# Side-chain swaps in a minibinder against a PSP1 C-terminal domain protein

The starting design was a 63-residue minibinder that lay against a PSP1 C-terminal domain-containing protein from unclassified Spartobacteria. All structures and binding effects described here were computed, and none was measured.

Target sequence: MGLEHTGVLDAFAYDSRRDLLVLAMYETRPWGKEDQQILQLQEKLNAYASFILDGEMAESFPQYAGKTVEIQLRTRHLPDPLALGLLQQAREQFALQQIQLETIQIDPAEEVLPDATGSCGCGGNTCC

Starting binder: QPSRARRRLFSDYSYYRFRLRRGGVDIDIEIYIPTEVAASEGYGEYLYYFYRFIRWLFRRALQ

Computed backbone of the complex, before any changes:
Amino acid sequence: MGLEHTGVLDAFAYDSRRDLLVLAMYETRPWGKEDQQILQLQEKLNAYASFILDGEMAESFPQYAGKTVEIQLRTRHLPDPLALGLLQQAREQFALQQIQLETIQIDPAEEVLPDATGSCGCGGNTCC
Amino acid sequence: QPSRARRRLFSDYSYYRFRLRRGGVDIDIEIYIPTEVAASEGYGEYLYYFYRFIRWLFRRALQ
């Protein structure tokens, strides 16, 4: 698990309510501390795209053929500007292939309590 | 899983299924985690990250 293992899919889920496949990758390290980190991110994003587009997903999971796919970078720390730039470029390229890319910060300390707030931090007209 | 030895993104996995069937709601979440990932992270860290993922999936599905 993690960006250090670029040839491994960290998690794959199907959500029947939204009819959506979610491919997750994890990063627990702080951003900008290790030179290879950005290359690992790029390589793992490319590996996930190949899994989706080059037939491995359809071979391994024919029951999910044609489903909408979302790639998630699940990160402990906020990405730095370099990683954000790469993620934005990847998001634009994946959108051309009907693949969604989302970045989700995971908080290890308070995930049980913050859920109970009942309000969303979304931009003024919708909840998250 | 020798058929995928040269391309090793996904070959052996642990499978988890979480289903809620209540009052006209039918949410079925199926999760596949490579066996190597499940084994390599240590038990507590594995449970933490996948608990967060499962919970996120259910929260989005219940909206």

The binder sat on three neighbouring surfaces. At the end of its first helix, L9 and F10 covered a hydrophobic patch around target L9 and F51. Its second strand paired with a target strand, with backbone hydrogen bonds running from binder D28, E30 and Y32 to target S16, Y14 and F12. Its third helix laid Y49, F50, F53 and W56 across the face of the target's sheet.

A script chose the swaps. Each candidate was built on the current lead, the best design so far, and its swaps were carried forward only if it became the new lead.

## The paired strand

The first candidate carried Y32F. Besides its backbone pairing, binder Y32 nestled among target F12, F61 and Y64 and hydrogen-bonded to Y64. The modelled interaction got weaker, and the binder could no longer be placed reliably. Phenylalanine lacks only the hydroxyl, which suggests that this group and its hydrogen bonding mattered.

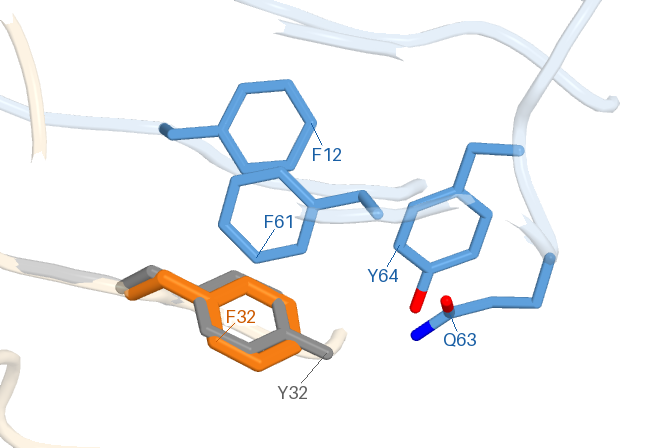
Y32F, with the old side chain in gray, the new one in orange, and target F12, F61, Q63 and Y64 in blue. These views use one predicted model apiece and draw its polar contacts as dashes; the text counts only contacts that most of the models share.

Y32I put a branched aliphatic side chain into the same aromatic cluster. This also weakened the modelled interaction and left the pose uncertain. Isoleucine suits a strand, but it probably could replace neither the ring's packing nor the hydroxyl.

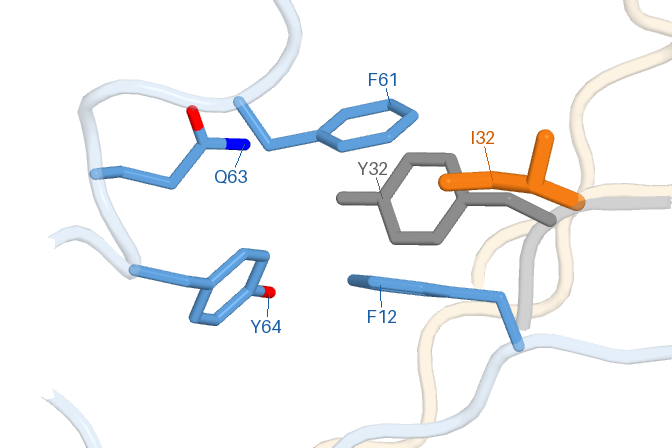
Y32I beside target F12, F61, Q63 and Y64.

Next, Y32F was combined with I27R and F53L. Binder I27 had rested against target R17, and binder F53 on target A11, A13, V22, A24 and R74. The result was a weaker modelled interaction with no dependable pose. Y32F had done that alone, so any added cost of the arginine or the smaller leucine could not be separated out.

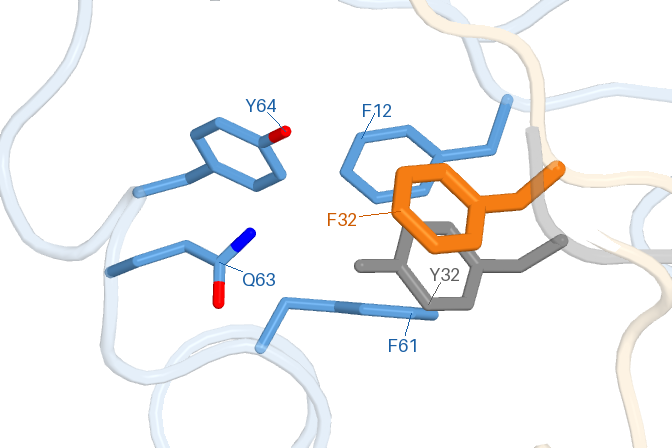
The Y32F swap of this candidate, with target F12, F61, Q63 and Y64.

## The N-terminal segment and the third helix

R4Y, E41D and A61I came together. Binder R4 had formed a salt bridge with target E59, binder E41 had no lasting contact, and binder A61 grazed target D15, R17 and R18. The modelled interaction weakened, and no clear binding mode emerged. Losing the salt bridge or adding bulk at position 61 could each have contributed.

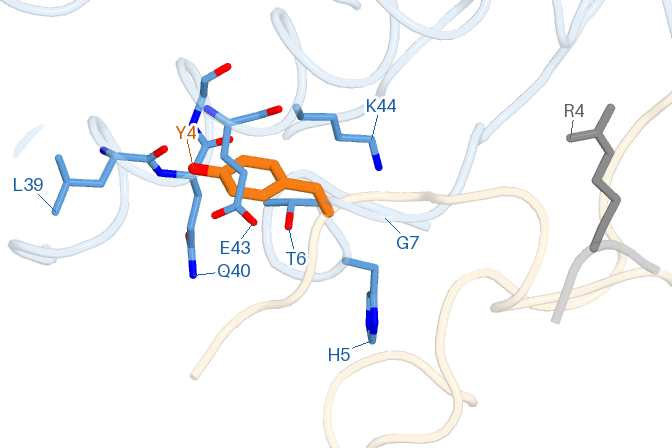
R4Y, with target residues including H5, T6, G7, E43 and K44.

Another candidate joined F10R, Y32R and R59K. Binder F10 had lain against target L9, F12, F51 and F61, next to the cluster holding binder Y32, while binder R59 had no regular partner. A weaker modelled interaction followed, without a trustworthy pose. Placing two charged side chains on largely hydrophobic surface was a likely cause.

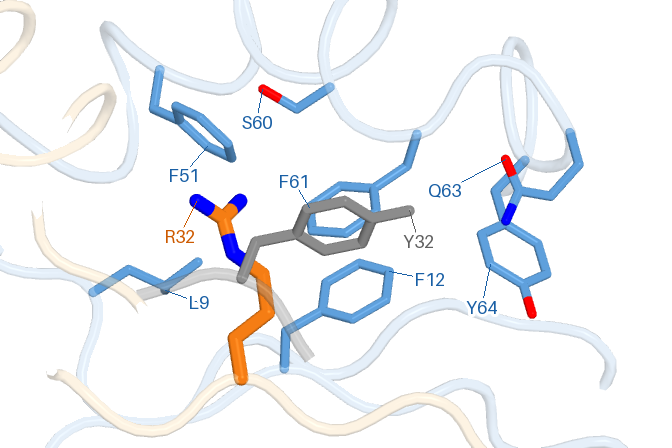
Y32R among target residues including F12, F61, Q63 and Y64.

F53K changed only the ring that covered target A11, A13, V22 and A24. The modelled interaction became weaker and the binder's position uncertain. These small nonpolar residues leave room for a broad side chain and offer nothing to a buried charge. Nearby target R74 may also have repelled the lysine.

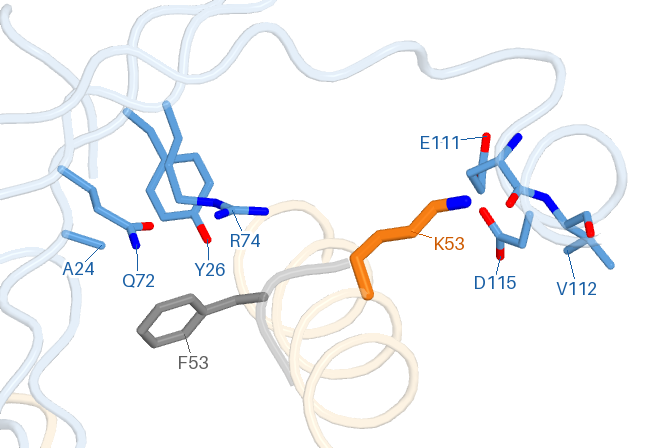
F53K with target residues including A24, Y26, Q72 and R74.

R59K was then tried alone, at a helix position with no persistent target contact. The modelled interaction stayed about the same, and the swap was not kept. The lysine brushed target V112; elsewhere, binder Y13 met target F61 and binder P34 left target V8. This pointed to F10R, Y32R or both as the trouble in the earlier triple swap.

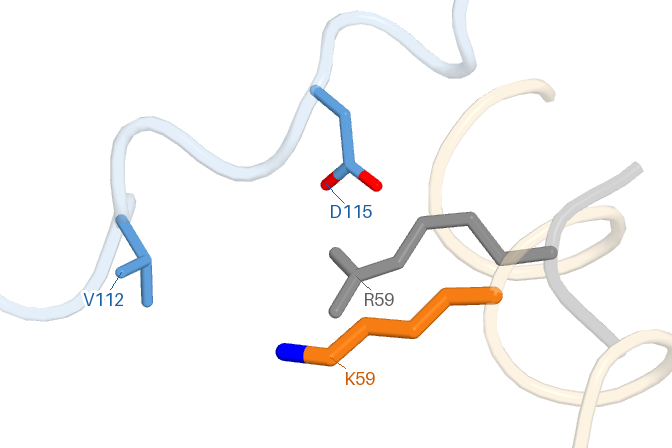
R59K near target V112 and D115.

A61W placed the largest side chain where alanine had just reached target D15, R17 and R18. It weakened the modelled interaction, and no reliable complex was predicted. This polar edge may have little room for a bulky hydrophobic group, which would also fit the candidate containing A61I.

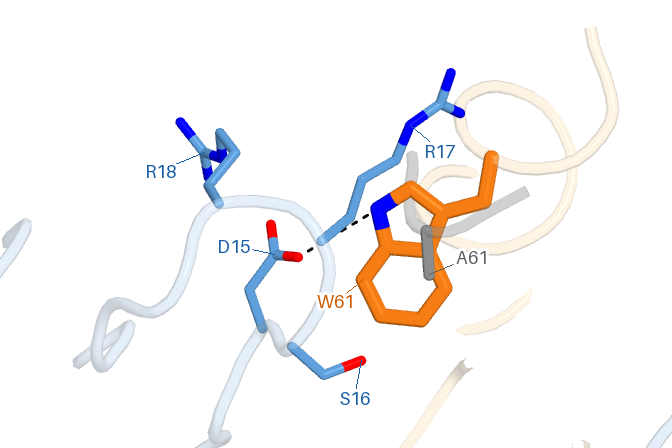
A61W next to target D15, S16, R17 and R18.

R4S, L9G and F10D altered the N-terminal segment together. Binder L9 had contacted target G7, V8, L9, A47 and F51, with binder F10 alongside and binder R4 paired with target E59. The modelled interaction came out weaker, with the pose unresolved. The likely reason was that the hydrophobic patch lost its cover and faced a carboxylate instead, although the salt bridge was also removed.

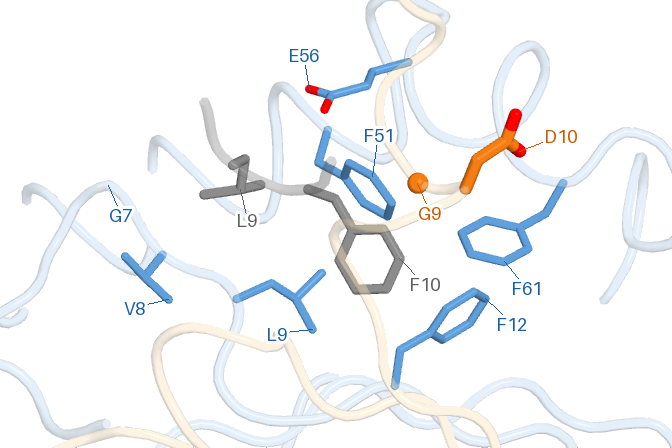
L9G and F10D, with target residues including V8, L9, F12, F51 and E56.

F53P returned to the ring lying over target A13, V22 and A24. Again the modelled interaction got weaker, and the binder found no convincing placement. Proline covers little surface and lacks the amide hydrogen a helix uses, so it may have both emptied the site and distorted the helix.

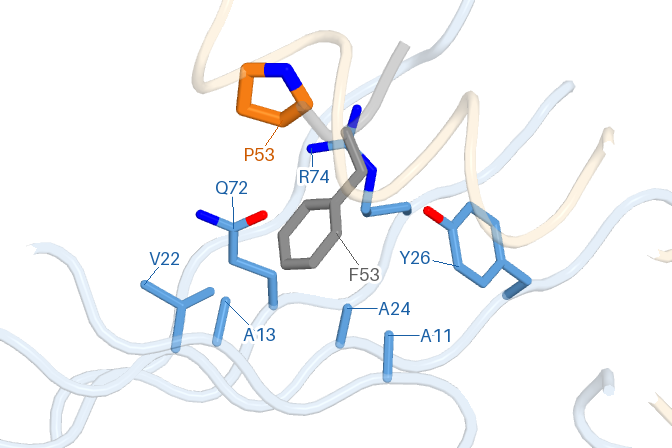
F53P with target residues including A11, A13, V22 and A24.

## The connecting loop, the strand and the helix face

S40E added a charge at a binder loop position that made no consistent contact. The modelled interaction was essentially unchanged, so the starting design remained the current lead. The glutamate found no steady partner either, presumably because it faced solvent.

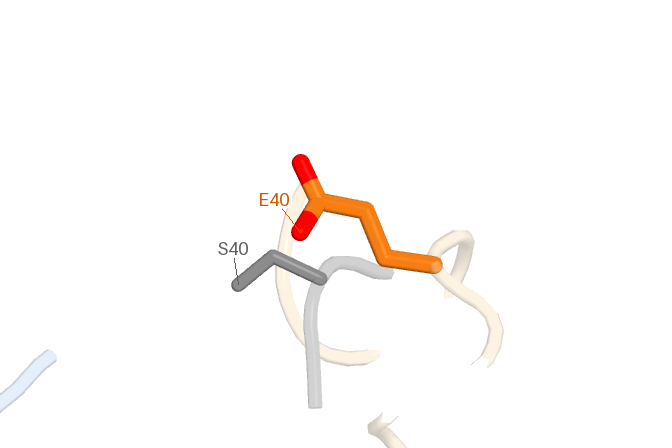
S40E, with no target residue close enough to be drawn.

D26E, Y32D and E41S formed the next candidate. Binder D26 had skimmed target S16 and R17, binder Y32 had occupied the aromatic cluster, and binder E41 had no stable partner. The modelled interaction weakened, leaving no pose to interpret. Y32D was the most plausible cause, since aspartate is short, charged and poorly suited to strands, but it was not tested alone.

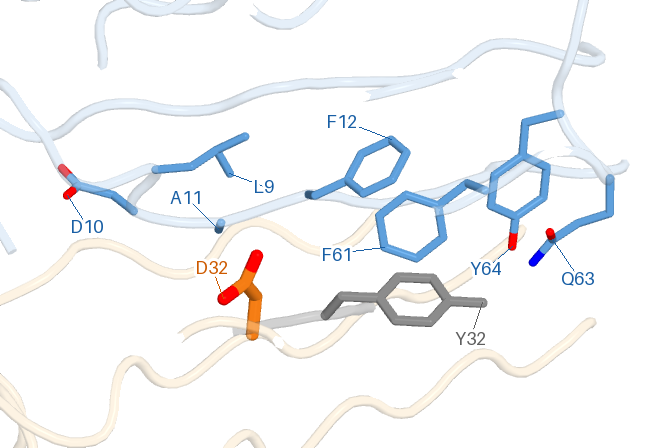
Y32D with target residues including D10, F12, F61 and Y64.

R52E reversed a charge on the third helix, where the arginine had leaned on target E111 and formed a salt bridge with it. The modelled interaction got much stronger, and this candidate became the current lead. Binder Y48 now packed against target A109, and binder Y13 against target F61. The glutamate itself sat near the like charge of target D107, so its own contacts did not explain the gain.

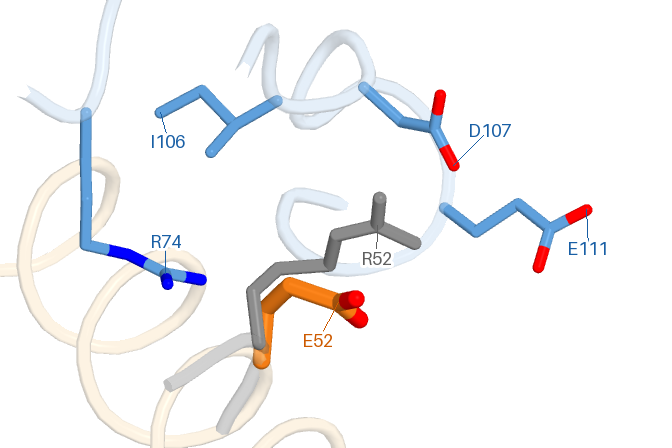
R52E with target R74, I106, D107 and E111.

On the new lead, I31F enlarged a strand residue that only lightly touched target F12 and A13. The modelled interaction became far weaker, and no reliable pose remained. Light contact need not mean spare room: the ring may have crowded the paired strands or the binder's own core.

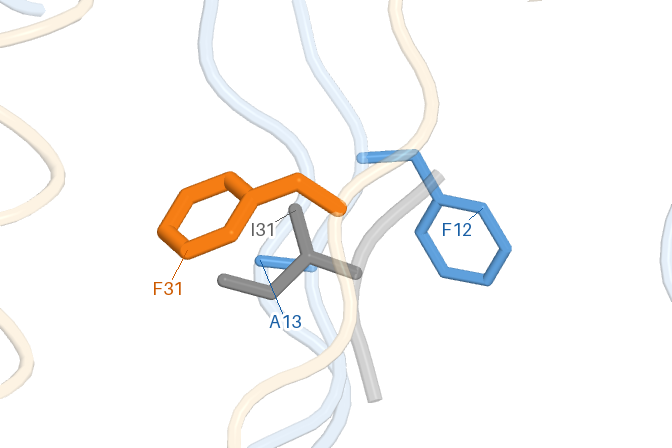
I31F beside target F12 and A13.

V37I, E45Q and R60Y were made together. Binder V37 had touched target M1, and binder E45 had grazed target T28. In the current lead, binder R60 lay against target R18, shared a backbone hydrogen bond with it and formed a salt bridge with target E70. The modelled interaction was weaker. The first two positions kept their contacts, whereas the tyrosine retained only the packing. Binder L57 gained target A13, but binder P34 lost target V8 and L9, and binder Y48 lost target V112. The missing polar contacts at position 60 offered a plausible, unisolated explanation.

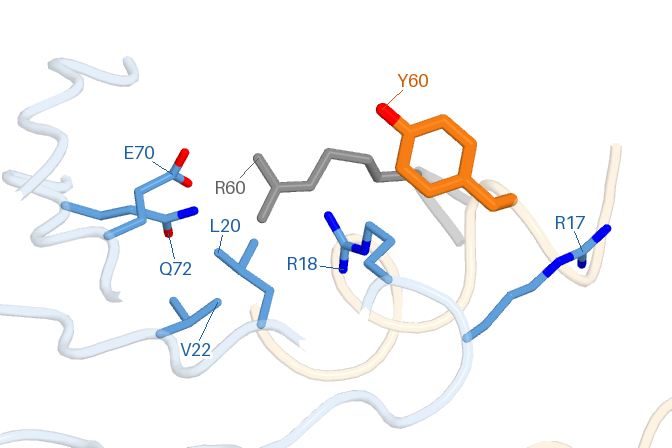
R60Y with target residues including R17, R18 and E70.

D28E, I31V and Y32N all fell on the second strand, at positions that had respectively bonded to target S16, brushed target F12 and A13, and filled the aromatic cluster. The modelled interaction weakened sharply, and the binder could not be positioned with confidence. Loss of the tyrosine fitted the earlier results at position 32, though the other swaps may have added to the effect.

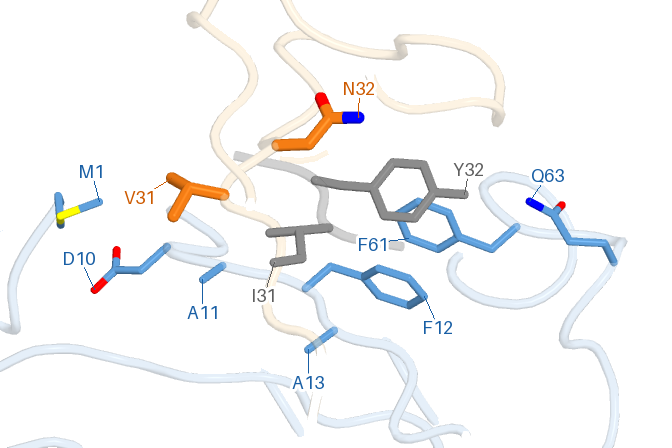
Y32N and I31V, with target residues including A11, F12, A13 and F61.

## The hydrophobic patch and its rim

R8I, L9A and F10G changed three consecutive residues. In the current lead, binder R8 touched target E56, formed a salt bridge with target E59 and hydrogen-bonded to target S60, while binder L9 and F10 covered the patch. The modelled interaction held roughly steady, and the lead was retained. The pose shifted so that binder I8 took over the packing against target G7, V8, L9, A47 and F51. Binder A9 still touched target F51, binder G10 had no lasting contact, and binder Y13 reached target L9 and F12. Neighbouring side chains apparently compensated for those removed.

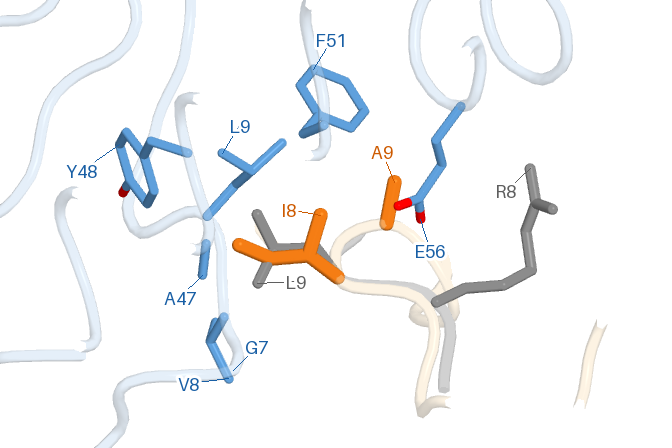
R8I and L9A, with target residues including G7, V8, L9, A47 and F51.

Y13I replaced a ring on the binder's first strand that had rested on target F61. This gave a weaker modelled interaction. The isoleucine hardly reached that residue, and binder L9, F10 and Y48 lost contacts with target A47, E56 and V112, respectively. A salt bridge appeared between binder E52 and target R74 but evidently did not make up the difference. The tyrosine's reach probably helped seat this side of the binder.

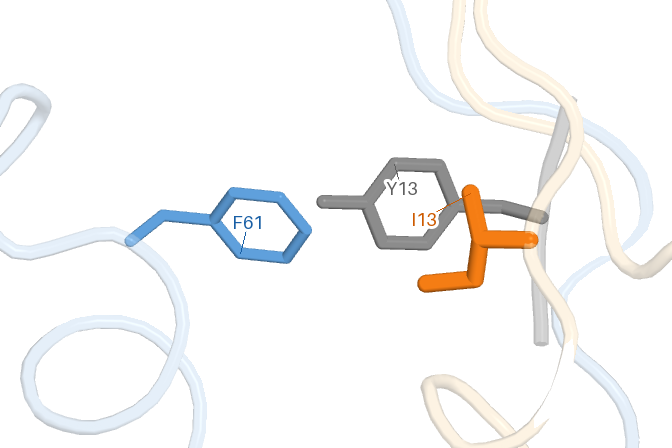
Y13I next to target F61.

Another candidate combined R8T, G23R and D28T. Binder R8 had engaged target E56, E59 and S60, binder G23 had no regular contact, and binder D28 had paired with target S16. The modelled interaction grew stronger, and all three swaps were carried forward. Binder T8 only skimmed target G7 and V8, binder R23 found no steady partner, and binder T28 kept the bonds to target S16.

Elsewhere, binder Y13 gained a hydrogen bond to the backbone of target L9 and packing against target F12, and binder E30 settled against target Y14. Binder L9 and F10 gave up their hydrogen bonds to target E56, and the phenylalanine also left target F12. Threonine favours strands more than aspartate does and may have steadied the pairing, but no single swap could be credited.

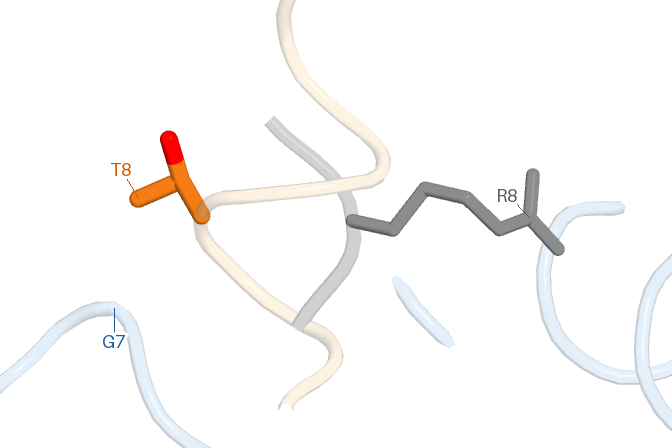
R8T near target G7.

## The whole interface

That candidate was the best design overall. It carried R8T, G23R, D28T and R52E, and its modelled interaction was much stronger than that of the starting design. The interface was confidently predicted and included a salt bridge from binder E52 to target R74.

Final binder: QPSRARRTLFSDYSYYRFRLRRRGVDITIEIYIPTEVAASEGYGEYLYYFYEFIRWLFRRALQ

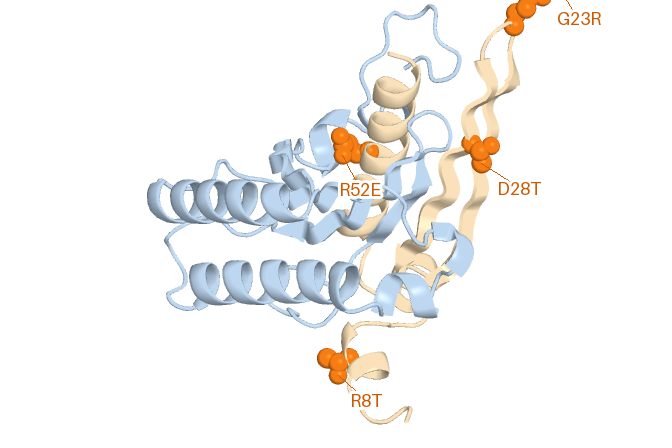
The final complex, with the target in pale blue, the binder in pale orange and the side chains that differ from the start as orange spheres.

Against this target, the predictions favoured a binder strand paired along target F12 to S16, with tyrosine at binder position 32 supplying both a ring and a hydroxyl. Every candidate that replaced it fared worse. Isoleucine was strongly preferred to phenylalanine at position 31, and threonine at 28 preserved the pairing.

On the binder's third helix, they favoured phenylalanine over lysine or proline at 53, glutamate over arginine at 52, a small residue at 61 and, less certainly, arginine at 60. Binder Y49, F50 and W56 also covered the sheet but were never varied. The patch around target L9 and F51 appeared to need hydrophobic cover, from binder positions 9 and 10 or from 8 in a shifted pose, with tyrosine at 13 alongside. The swaps at binder 40 and 59 made little difference. The predictions argued mainly against charges on the nonpolar surfaces, proline in the contact helix, and added bulk at binder positions 31 and 61.